A nanobody on a RelE family toxin: which side chains suit the target?

The target is a RelE family toxin of a type II toxin-antitoxin system, from Pseudomonadota; the sequence shown may be one domain of it. In such systems, a protein antitoxin normally holds a protein toxin in check.

Target sequence: MSRSDRFRIAEKLEQLGRNPDDSSLDIKKLEGEPYFRLRVGNWRIIFERHDVVKIIAVEKIKPRGDAYK
Starting nanobody sequence: QVQLQESGGGLVQAGGSLRLSCAASEHGVPPQELGWFRQAPGKEREFVAAIRRSGDSTYYADSVKGRFTISRDNAKRTQYLQMSSLKPEDTAVYYCAASLIAYGPIEEESFPYWGQGTQVTVSS

Modelled complex:
Amino acid sequence: MSRSDRFRIAEKLEQLGRNPDDSSLDIKKLEGEPYFRLRVGNWRIIFERHDVVKIIAVEKIKPRGDAYK
Amino acid sequence: QVQLQESGGGLVQAGGSLRLSCAASEHGVPPQELGWFRQAPGKEREFVAAIRRSGDSTYYADSVKGRFTISRDNAKRTQYLQMSSLKPEDTAVYYCAASLIAYGPIEEESFPYWGQGTQVTVSS
């Protein structure tokens, strides 16, 4: 994880912590689970939200294989 | 923004003990990784200790293993560095650091948030 990615993720997580319903955040609820996904560039942050936001996992999003290439 | 404040620094004789504290401001996303770094005059800042919230894993620089213990109190939003068997070589400004995520290797670049530092001086 690059230094710039770390700062971008920190900035987005601060926004998430202030307002988990901030429409500028790329958030989706994961079907069938009590978790949410925040996307920051090529990174996916899995979290749950009850009294506070709790980070569960950080994953790098890998490109899909492309049949044309 | 996460704000960090160190306390507990001071002057101590060689062989003595000192406990550093680092309080974090209230934040909607609890930090997942907390650490201590130090910088002696004329030297680069170096890693001392870290603790990750998940698994309660602790990490230490070889120079402090067996002498320093990192811990945290989640209810108080505070982390601690217990320093024992102090040597003059431990003289430095000690910095508390935090990250909202725990990912990859533990190094200076892993921490977006830093305290202002507290001076520890170990006299002979």
């Amino acid at each position: 994880m690059s230094r710039s990615d770390r700062f971008r993720i920190a900035e987005k997580l601060e926004q998430l912590g202030r307002n988990p319903d901030d429409s500028s955040l790329d958030i989706k609820k994961l079907e069938g689970e009590p978790y949410f996904r925040l996307r920051v560039g090529n990174w996916r942050i899995i979290f749950e939200r009850h009294d506070v936001v709790k980070i569960i996992a950080v994953e790098k999003i890998k490109p899909r294989g492309d049949a044309y290439k | 923004q996460v704000q960090l404040q160190e306390s507990g620094g001071g002057l101590v004789q060689a062989g003595g003990s000192l406990r550093l504290s680092c309080a974090a401001s209230e934040h909607g996303v609890p930090p997942q990784e907390l650490g201590w770094f130090r910088q002696a005059p004329g030297k680069e800042r170096e890693f001392v200790a870290a603790i990750r919230r998940s698994g309660d894993s602790t990490y230490y620089a070889d120079s402090v293993k067996g002498r320093f213990t990192i811990s945290r109190d989640n209810a108080k939003r505070t982390q601690y560095l217990q320093m024992s068997s102090l040597k003059p070589e431990d003289t430095a400004v000690y910095y508390c650091a935090a990250s909202l995520i725990a990912y990859g290797p533990i190094e200076e670049e892993s921490f977006p948030y830093w305290g202002q530092g507290t001076q520890v001086t170990v006299s002979s």

Residues are numbered sequentially along each chain, so the nanobody numbers do not follow an antibody numbering scheme. All the structures here, and every gain or loss in binding, are a computer model's predictions; nothing has been measured.

The site on the target combines a helix and neighbouring strands. The helix offers Arg6, Phe7, Ile9, Ala10, Leu13 and Glu14. Beside it lie Trp43, Val53, Ile55 and Val58 from strands, with Met1 and Val52 from loops. Most of this surface is hydrophobic, with a positive charge at Arg6 and a negative one at Glu14.

The starting nanobody meets it mainly with two loops. In CDR1, Gly28 shares a backbone-backbone hydrogen bond with the target's Val53, Val29 touches Val53 and Ile55, Pro30 touches Val52, and Gln32 touches Ile55. In CDR3, Leu100 sits against Leu13, and Ile101 against Met1, Ile9 and Val58. Tyr103 contacts Met1, Trp43 and Val58 and makes a backbone hydrogen bond to Arg6. Pro112 rests on Phe7 and Ala10, while Tyr113 contacts Ala10 and Glu14 and hydrogen-bonds to Glu14. From the framework, Gln1 also touches Glu14.

Each variant below is made from the template, meaning the best design so far. An edit joins the template only if its variant is predicted to bind better.

Gly104 lies in CDR3, right after Tyr103, and has no lasting contact with the target. What happens with G104E?

Prediction: G104E is predicted to weaken binding greatly, so the template is unchanged. The model cannot place Glu104 with confidence, which leaves no new contact to inspect. Size and charge may be the problem, since glycine has no side chain and glutamate adds a long, negative one.

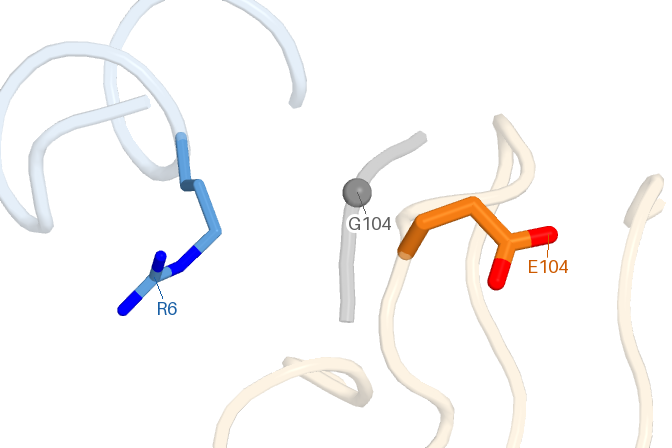
The nanobody edit G104E, with the old side chain gray, the new one orange and the target's Arg6 blue. These views use one predicted model apiece and draw its polar contacts as dashes; the text goes by what most predictions agree on, which may be fewer bonds.

The next variant changes both CDR1 and the end of CDR3: P31F + P112D. Does the pair help?

Prediction: computed binding goes down by a large margin, and the template stays as it is. Pro31 has no steady contact to lose, but Pro112 rests on the target's Phe7 and Ala10. Neither replacement is placed reliably. Aspartate's negative charge probably suits that hydrophobic patch poorly, though this pair cannot show how much each edit matters.

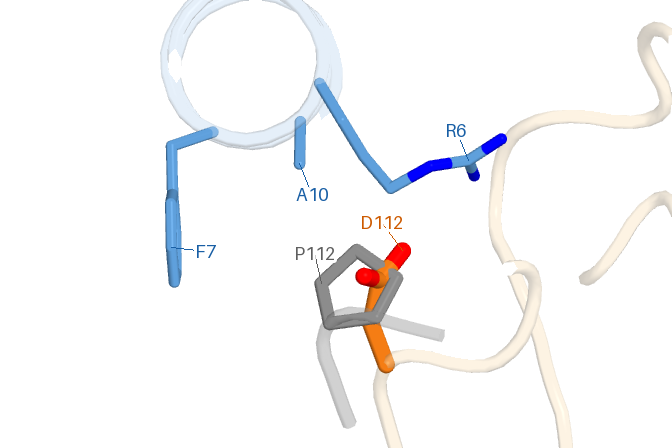
The edit P112D beside the target's Arg6, Phe7 and Ala10.

Ser110 comes just before the end of CDR3 and only grazes the target's Arg6. What does S110E + P112G do?

Prediction: this variant is predicted to weaken binding greatly, and neither edit is kept. The model gives no dependable position for Glu110 or Gly112. Glutamate has the right charge to attract Arg6, so charge at position 110 does not account for the drop. Glycine, with no side chain, cannot replace proline's cover over Phe7 and Ala10, which is a possible reason for it.

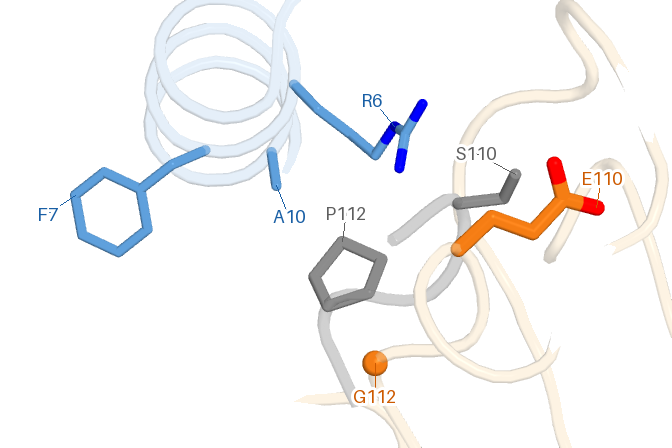
The edits P112G and S110E near the target's Arg6, Phe7 and Ala10.

Two CDR3 residues that face the target's helix change next: L100M + Y113F. Each new side chain resembles the old one. Is that enough to preserve binding?

Prediction: no; computed binding goes down sharply and the template stands. Leu100 had covered Leu13, and Tyr113 had touched Ala10 and Glu14 while hydrogen-bonding to Glu14. The new residues have no trustworthy placement. Phenylalanine lacks tyrosine's hydroxyl group and so cannot make that side-chain hydrogen bond, which may contribute, but the two edits are not separated.

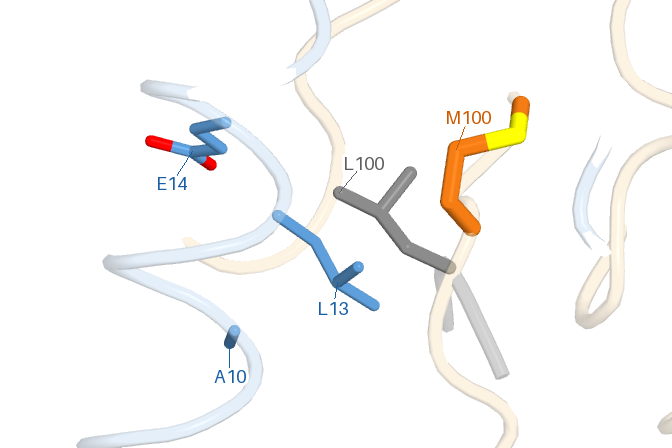
The edit L100M beside the target's Ala10, Leu13 and Glu14.

Now arginine enters at two places, one in CDR1 and one at the end of CDR3: G28R + Y113R. How does the target respond?

Prediction: the variant is predicted to strengthen binding, and both edits join the template. Arg28 keeps the backbone-backbone hydrogen bond with the target's Val53 and adds contact with Gly17. Arg113 gives up tyrosine's contacts and hydrogen bond for a salt bridge with Glu14. Nearby, the binder's Val2 gains a backbone hydrogen bond to Glu14 and contact with it, while Val29 exchanges Ile55 for Leu13. The opposite charges of Arg113 and Glu14 offer a likely reason, although the gain belongs to the pair.

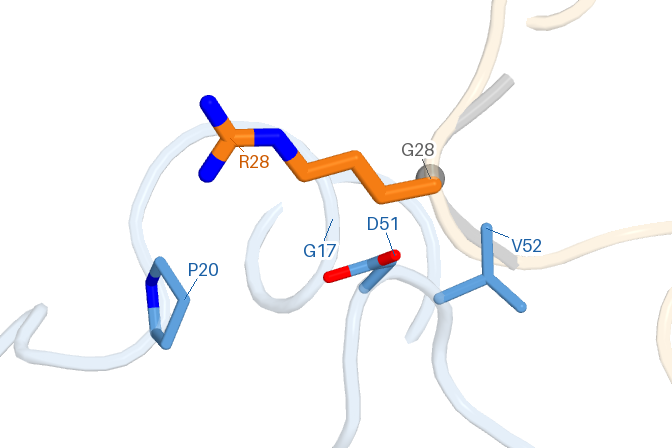
The edit G28R beside the target's Gly17, Pro20, Asp51 and Val52.

With those arginines in the template, two more CDR1 residues change: H27S + P30R. Is a third arginine useful here?

Prediction: computed binding goes down greatly, so the template keeps His27 and Pro30. His27 touches the target's Glu14, and Ser27 has no steady contact. Pro30 sits against Val52, whereas Arg30 only skims Val52 and Val53. Arg28 does pick up contact with Pro20. A charged side chain is probably a poor match for the two valines, but the loss at position 27 may matter as well.

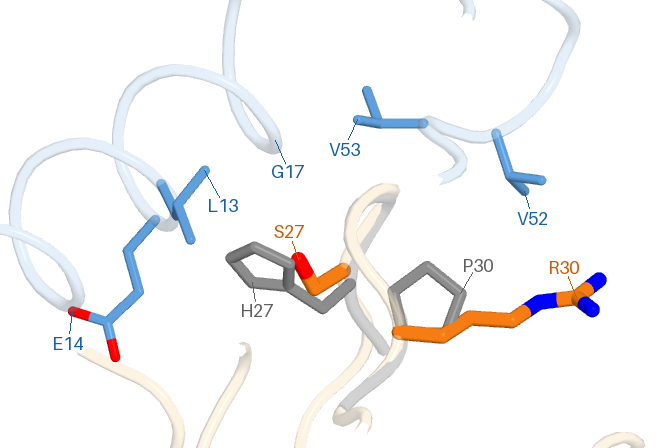
The edits P30R and H27S near the target's Leu13, Glu14, Gly17, Val52 and Val53.

Both prolines that touch the target now give way to larger hydrophobic residues: P30I + P112F. Does extra bulk pay?

Prediction: the variant is predicted to weaken binding by a large margin, and the template remains. Ile30 looks good in isolation, keeping contact with the target's Val52 and adding a backbone-backbone hydrogen bond with Val53. Phe112 keeps Ala10 and gains Glu14 but loses Phe7. Elsewhere, Val2 loses its contact and hydrogen bond with Glu14, and Val29 loses Leu13. New contacts also form: Arg28 with Pro20, Leu100 with Glu14, and Glu109 with Arg3. Phenylalanine's larger size may disturb the fit at 112, but the contacts do not settle which edit is responsible.

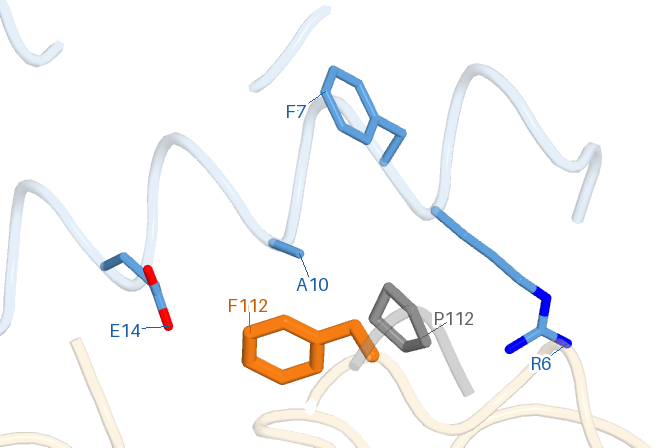
The edit P112F beside the target's Arg6, Phe7, Ala10 and Glu14.

Leu100 in CDR3 lies against the target's Leu13. What does the single edit L100Y change?

Prediction: computed binding goes up, and Tyr100 enters the template. The new side chain still covers Leu13, reaches Ala10 and Glu14 as well, and hydrogen-bonds to Glu14. Val2 loses its contact and backbone hydrogen bond with Glu14, so the change has a cost. Tyrosine probably suits this spot because its aromatic ring can cover hydrophobic residues while its hydroxyl group can hydrogen-bond. As the only edit, it can be credited with the gain.

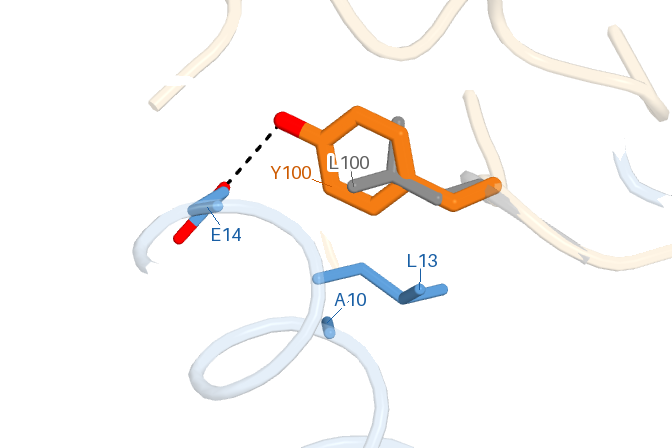
The edit L100Y beside the target's Ala10, Leu13 and Glu14.

The next variant pairs CDR1 with CDR2: P30V + R53E. Arg53 has no steady contact with the target. What is the combined effect?

Prediction: this variant is predicted to strengthen binding, and the template takes on both edits. Val30 keeps Pro30's contact with the target's Val52 and adds a backbone-backbone hydrogen bond with Val53. Val2 regains its backbone hydrogen bond to Glu14. Glu53, like Arg53, makes no steady contact. The added hydrogen bonds are a plausible source of the gain, but no variant tests either edit alone.

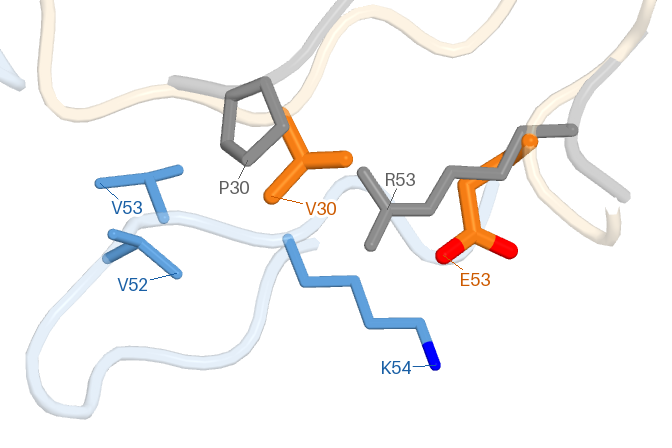
The edits P30V and R53E near the target's Val52, Val53 and Lys54.

Aromatic residues now appear in both loops, as Q32Y + P112W. Can they exploit the hydrophobic surface?

Prediction: computed binding goes down greatly, and the template does not change. Gln32 had touched the target's Ile55, and Pro112 had covered Phe7 and Ala10. The model is unsure where either aromatic residue goes. Both are much larger than the residues they replace, so crowding is a reasonable inference, but the variant does not reveal which edit does the harm.

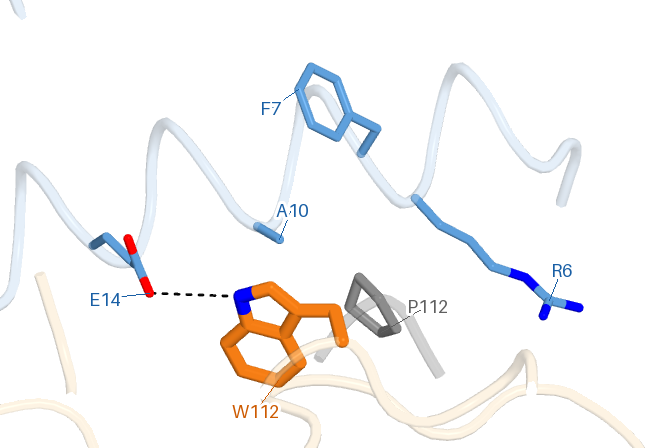
The edit P112W beside the target's Arg6, Phe7, Ala10 and Glu14.

Histidine replaces one residue in each loop: Q32H + R113H. Can it do the work of glutamine and arginine?

Prediction: the pair is predicted to weaken binding greatly, and it is set aside. The template has Gln32 against the target's Ile55 and a salt bridge from Arg113 to Glu14; neither histidine has a clear position in the model. Histidine is mostly uncharged at neutral pH, so it would probably be a weaker partner for Glu14. The part played by position 32 remains unknown.

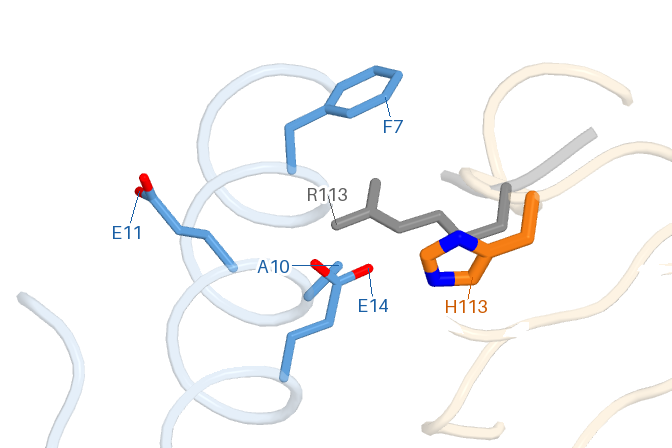
The edit R113H beside the target's Phe7, Ala10, Glu11 and Glu14.

P112D returns, this time as the only edit and on the improved template. Does it fare differently without P31F?

Prediction: it does not; computed binding again drops by a large margin, and Pro112 stays. Asp112 keeps contact with the target's Ala10 but loses Phe7, while Glu109 gains contact with Arg3. A negative charge is likely a poor substitute for proline against a hydrophobic patch. Here the loss can be assigned to P112D itself.

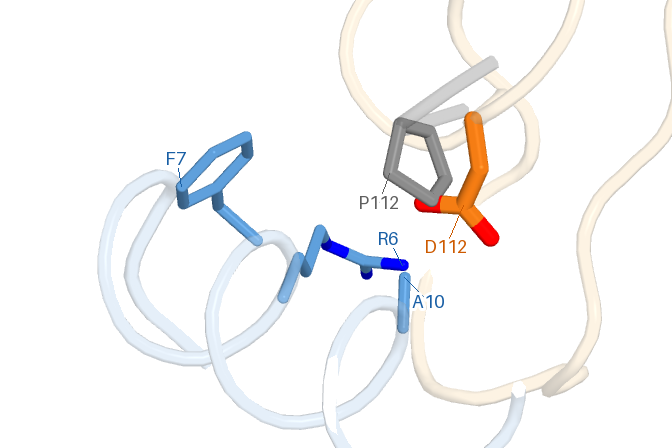
The edit P112D beside the target's Arg6, Phe7 and Ala10.

The next variant joins a conservative swap in CDR1 to a change in the middle of CDR3: R28K + I101P. What follows?

Prediction: the variant is predicted to weaken binding greatly, so the template keeps Arg28 and Ile101. Lys28 retains both the contact with the target's Gly17 and the backbone-backbone hydrogen bond with Val53. Pro101 still touches Ile9 and Val58 but loses Met1. Gln32 even gains a side-chain hydrogen bond to the backbone of Ile55. The lost Met1 contact points towards position 101, yet it seems a small change for so large a drop, and the contacts do not fully explain it.

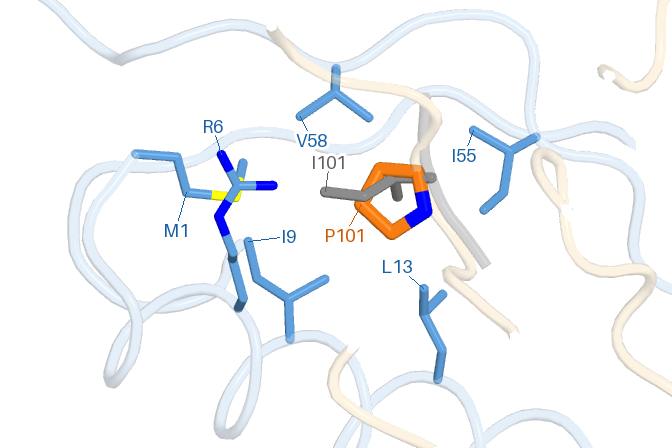
The edit I101P beside the target's Met1, Arg6, Ile9, Leu13, Ile55 and Val58.

At the end of CDR3, S110D + R113S adds a negative charge at one position and removes a positive one at another. Which way does binding move?

Prediction: computed binding goes down sharply, and neither edit is adopted. Asp110 forms a salt bridge with the target's Arg6 and sits against it. Ser113, however, has no steady contact, so the salt bridge from Arg113 to Glu14 is gone. Val2 also loses its backbone hydrogen bond to Glu14, and Pro112 loses Ala10. New contacts include a backbone hydrogen bond from Gln1 to Glu14, a salt bridge from Glu53 to Lys54, and contact between Glu109 and Arg3. Serine's lack of charge probably matters, but the new salt bridges do not make up the difference.

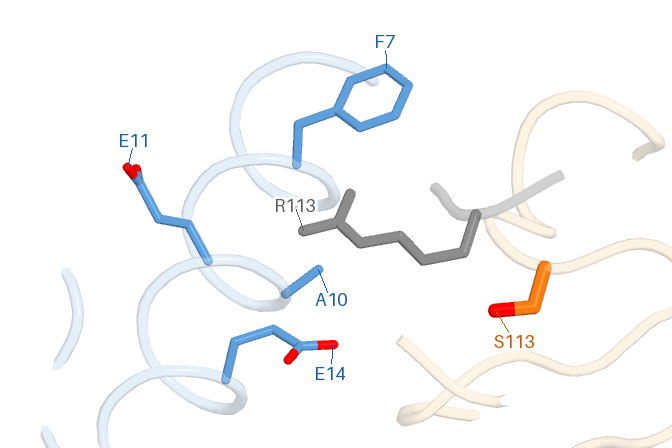
The edit R113S beside the target's Phe7, Ala10, Glu11 and Glu14.

What if leucine returns at position 100 while aspartate again replaces Ser110: Y100L + S110D?

Prediction: this variant is predicted to weaken binding greatly, and the template keeps Tyr100 and Ser110. Leu100 holds on to the target's Leu13 but loses Ala10, Glu14 and the hydrogen bond to Glu14. Asp110 again forms a salt bridge with Arg6, and Val29 gains Ile55. Leucine has no polar group to hydrogen-bond with Glu14, a likely part of the loss, though S110D could also contribute.

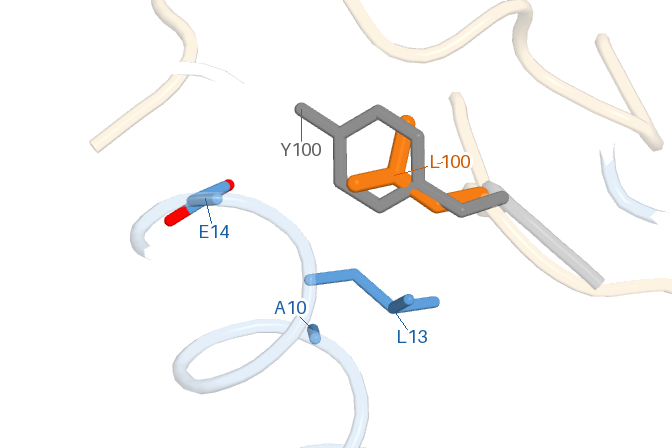
The edit Y100L beside the target's Ala10, Leu13 and Glu14.

Arginine now goes into CDR2 and the end of CDR3, as E53R + P112R. Does position 112 accept a positive charge?

Prediction: computed binding goes down by a large margin, leaving the template as it was. Glu53 has no steady contact to lose, whereas Pro112 covers the target's Phe7 and Ala10. Neither arginine is modelled with confidence. A long, charged side chain is probably unsuited to that hydrophobic patch, but the two edits are tested only together.

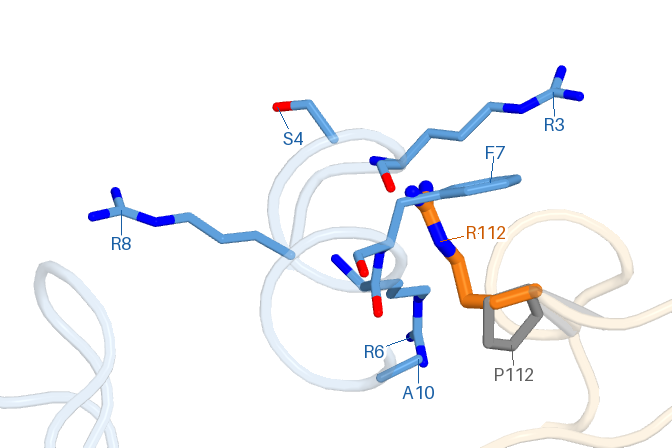
The edit P112R, with the variant laid onto the earlier design's pose, near the target's Arg3, Ser4, Arg6, Phe7, Arg8 and Ala10.

I101L + R113P exchanges one hydrophobic residue for another and replaces an arginine with proline. What is the result?

Prediction: the variant is predicted to weaken binding greatly, and both edits are dropped. Ile101 had touched the target's Met1, Ile9 and Val58, and Arg113 had formed the salt bridge with Glu14. The model settles on no position for the replacements. Proline has no charge to pair with Glu14, which may explain part of the loss. The role of leucine, as hydrophobic as isoleucine and the same size, stays unclear.

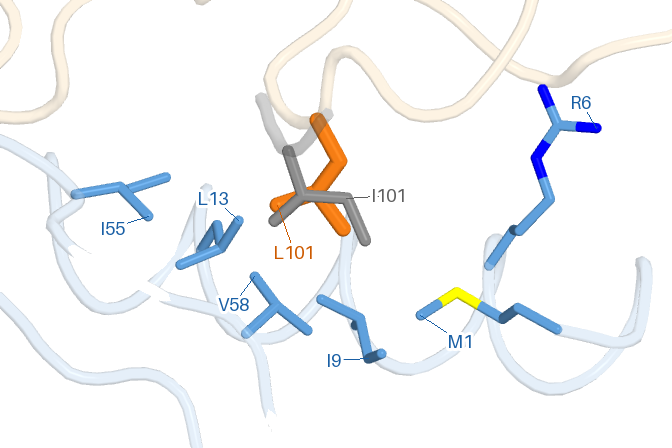
The edit I101L beside the target's Met1, Arg6, Ile9, Leu13, Ile55 and Val58.

Finally for position 101, the single edit I101A trims the side chain. Does the small residue suffice?

Prediction: it does not; I101A is predicted to weaken binding greatly, and Ile101 remains. The template's contacts with the target's Met1, Ile9 and Val58 have no confident counterpart around Ala101. Alanine is also hydrophobic but much smaller, so it probably fills the space less well. This loss belongs to the one edit.

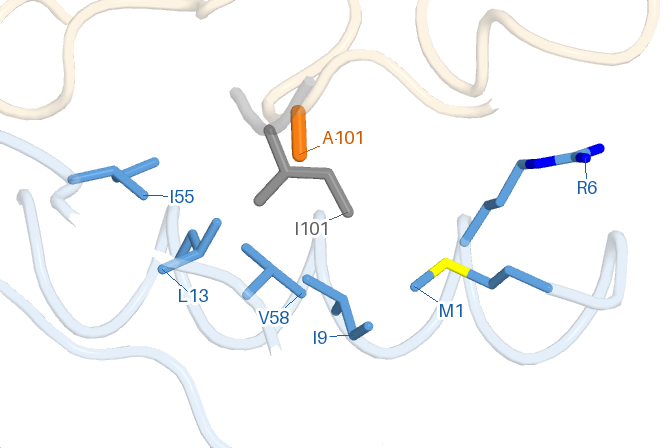
The edit I101A beside the target's Met1, Arg6, Ile9, Leu13, Ile55 and Val58.

The best design is therefore the template carrying G28R + Y113R + L100Y + P30V + R53E. Its computed binding is far stronger than that of the starting nanobody, and its modelled interface is confident.

Best nanobody sequence: QVQLQESGGGLVQAGGSLRLSCAASEHRVVPQELGWFRQAPGKEREFVAAIRESGDSTYYADSVKGRFTISRDNAKRTQYLQMSSLKPEDTAVYYCAASYIAYGPIEEESFPRWGQGTQVTVSS

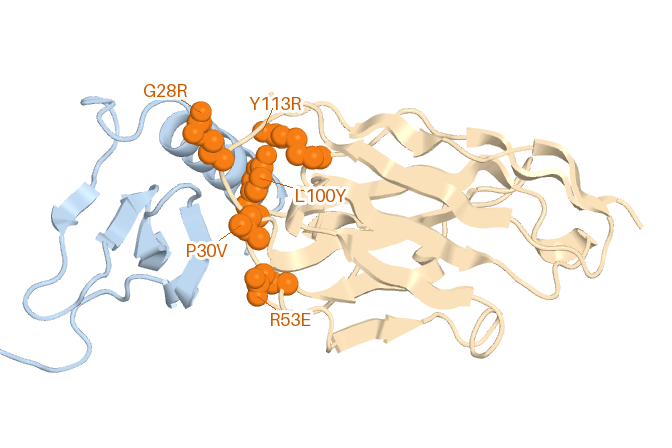
The whole complex, with the target pale blue, the nanobody pale orange, and the side chains that differ from the start shown as orange spheres.

What does this target want from a binder? The predictions favor a hydrophobic centre with polar and charged contacts around Glu14. At binder position 101, they favor isoleucine against the target's Met1, Ile9 and Val58: alanine alone is costly, and the variants containing proline or leucine also fall. At 112, proline on Phe7 and Ala10 is favored. Aspartate alone is harmful there, and every variant with glycine, phenylalanine, tryptophan or arginine loses too, though always alongside another edit.

Near Glu14, tyrosine at 100 has the clearest support, because L100Y improves the prediction by itself. Arginine at 113 fits the negative charge and arrives in a gain shared with G28R; the variants that replace it with histidine, serine or proline all do worse, each with a second edit. In CDR1, arginine at 28 and valine at 30 belong to improved pairs, so their separate value is unproven. Tyr103 and Val29 also contribute contacts but are never changed.

The predictions advise against glutamate at 104, and against counting on a new salt bridge to Arg6 from position 110 to rescue a variant that disturbs the rest of the interface.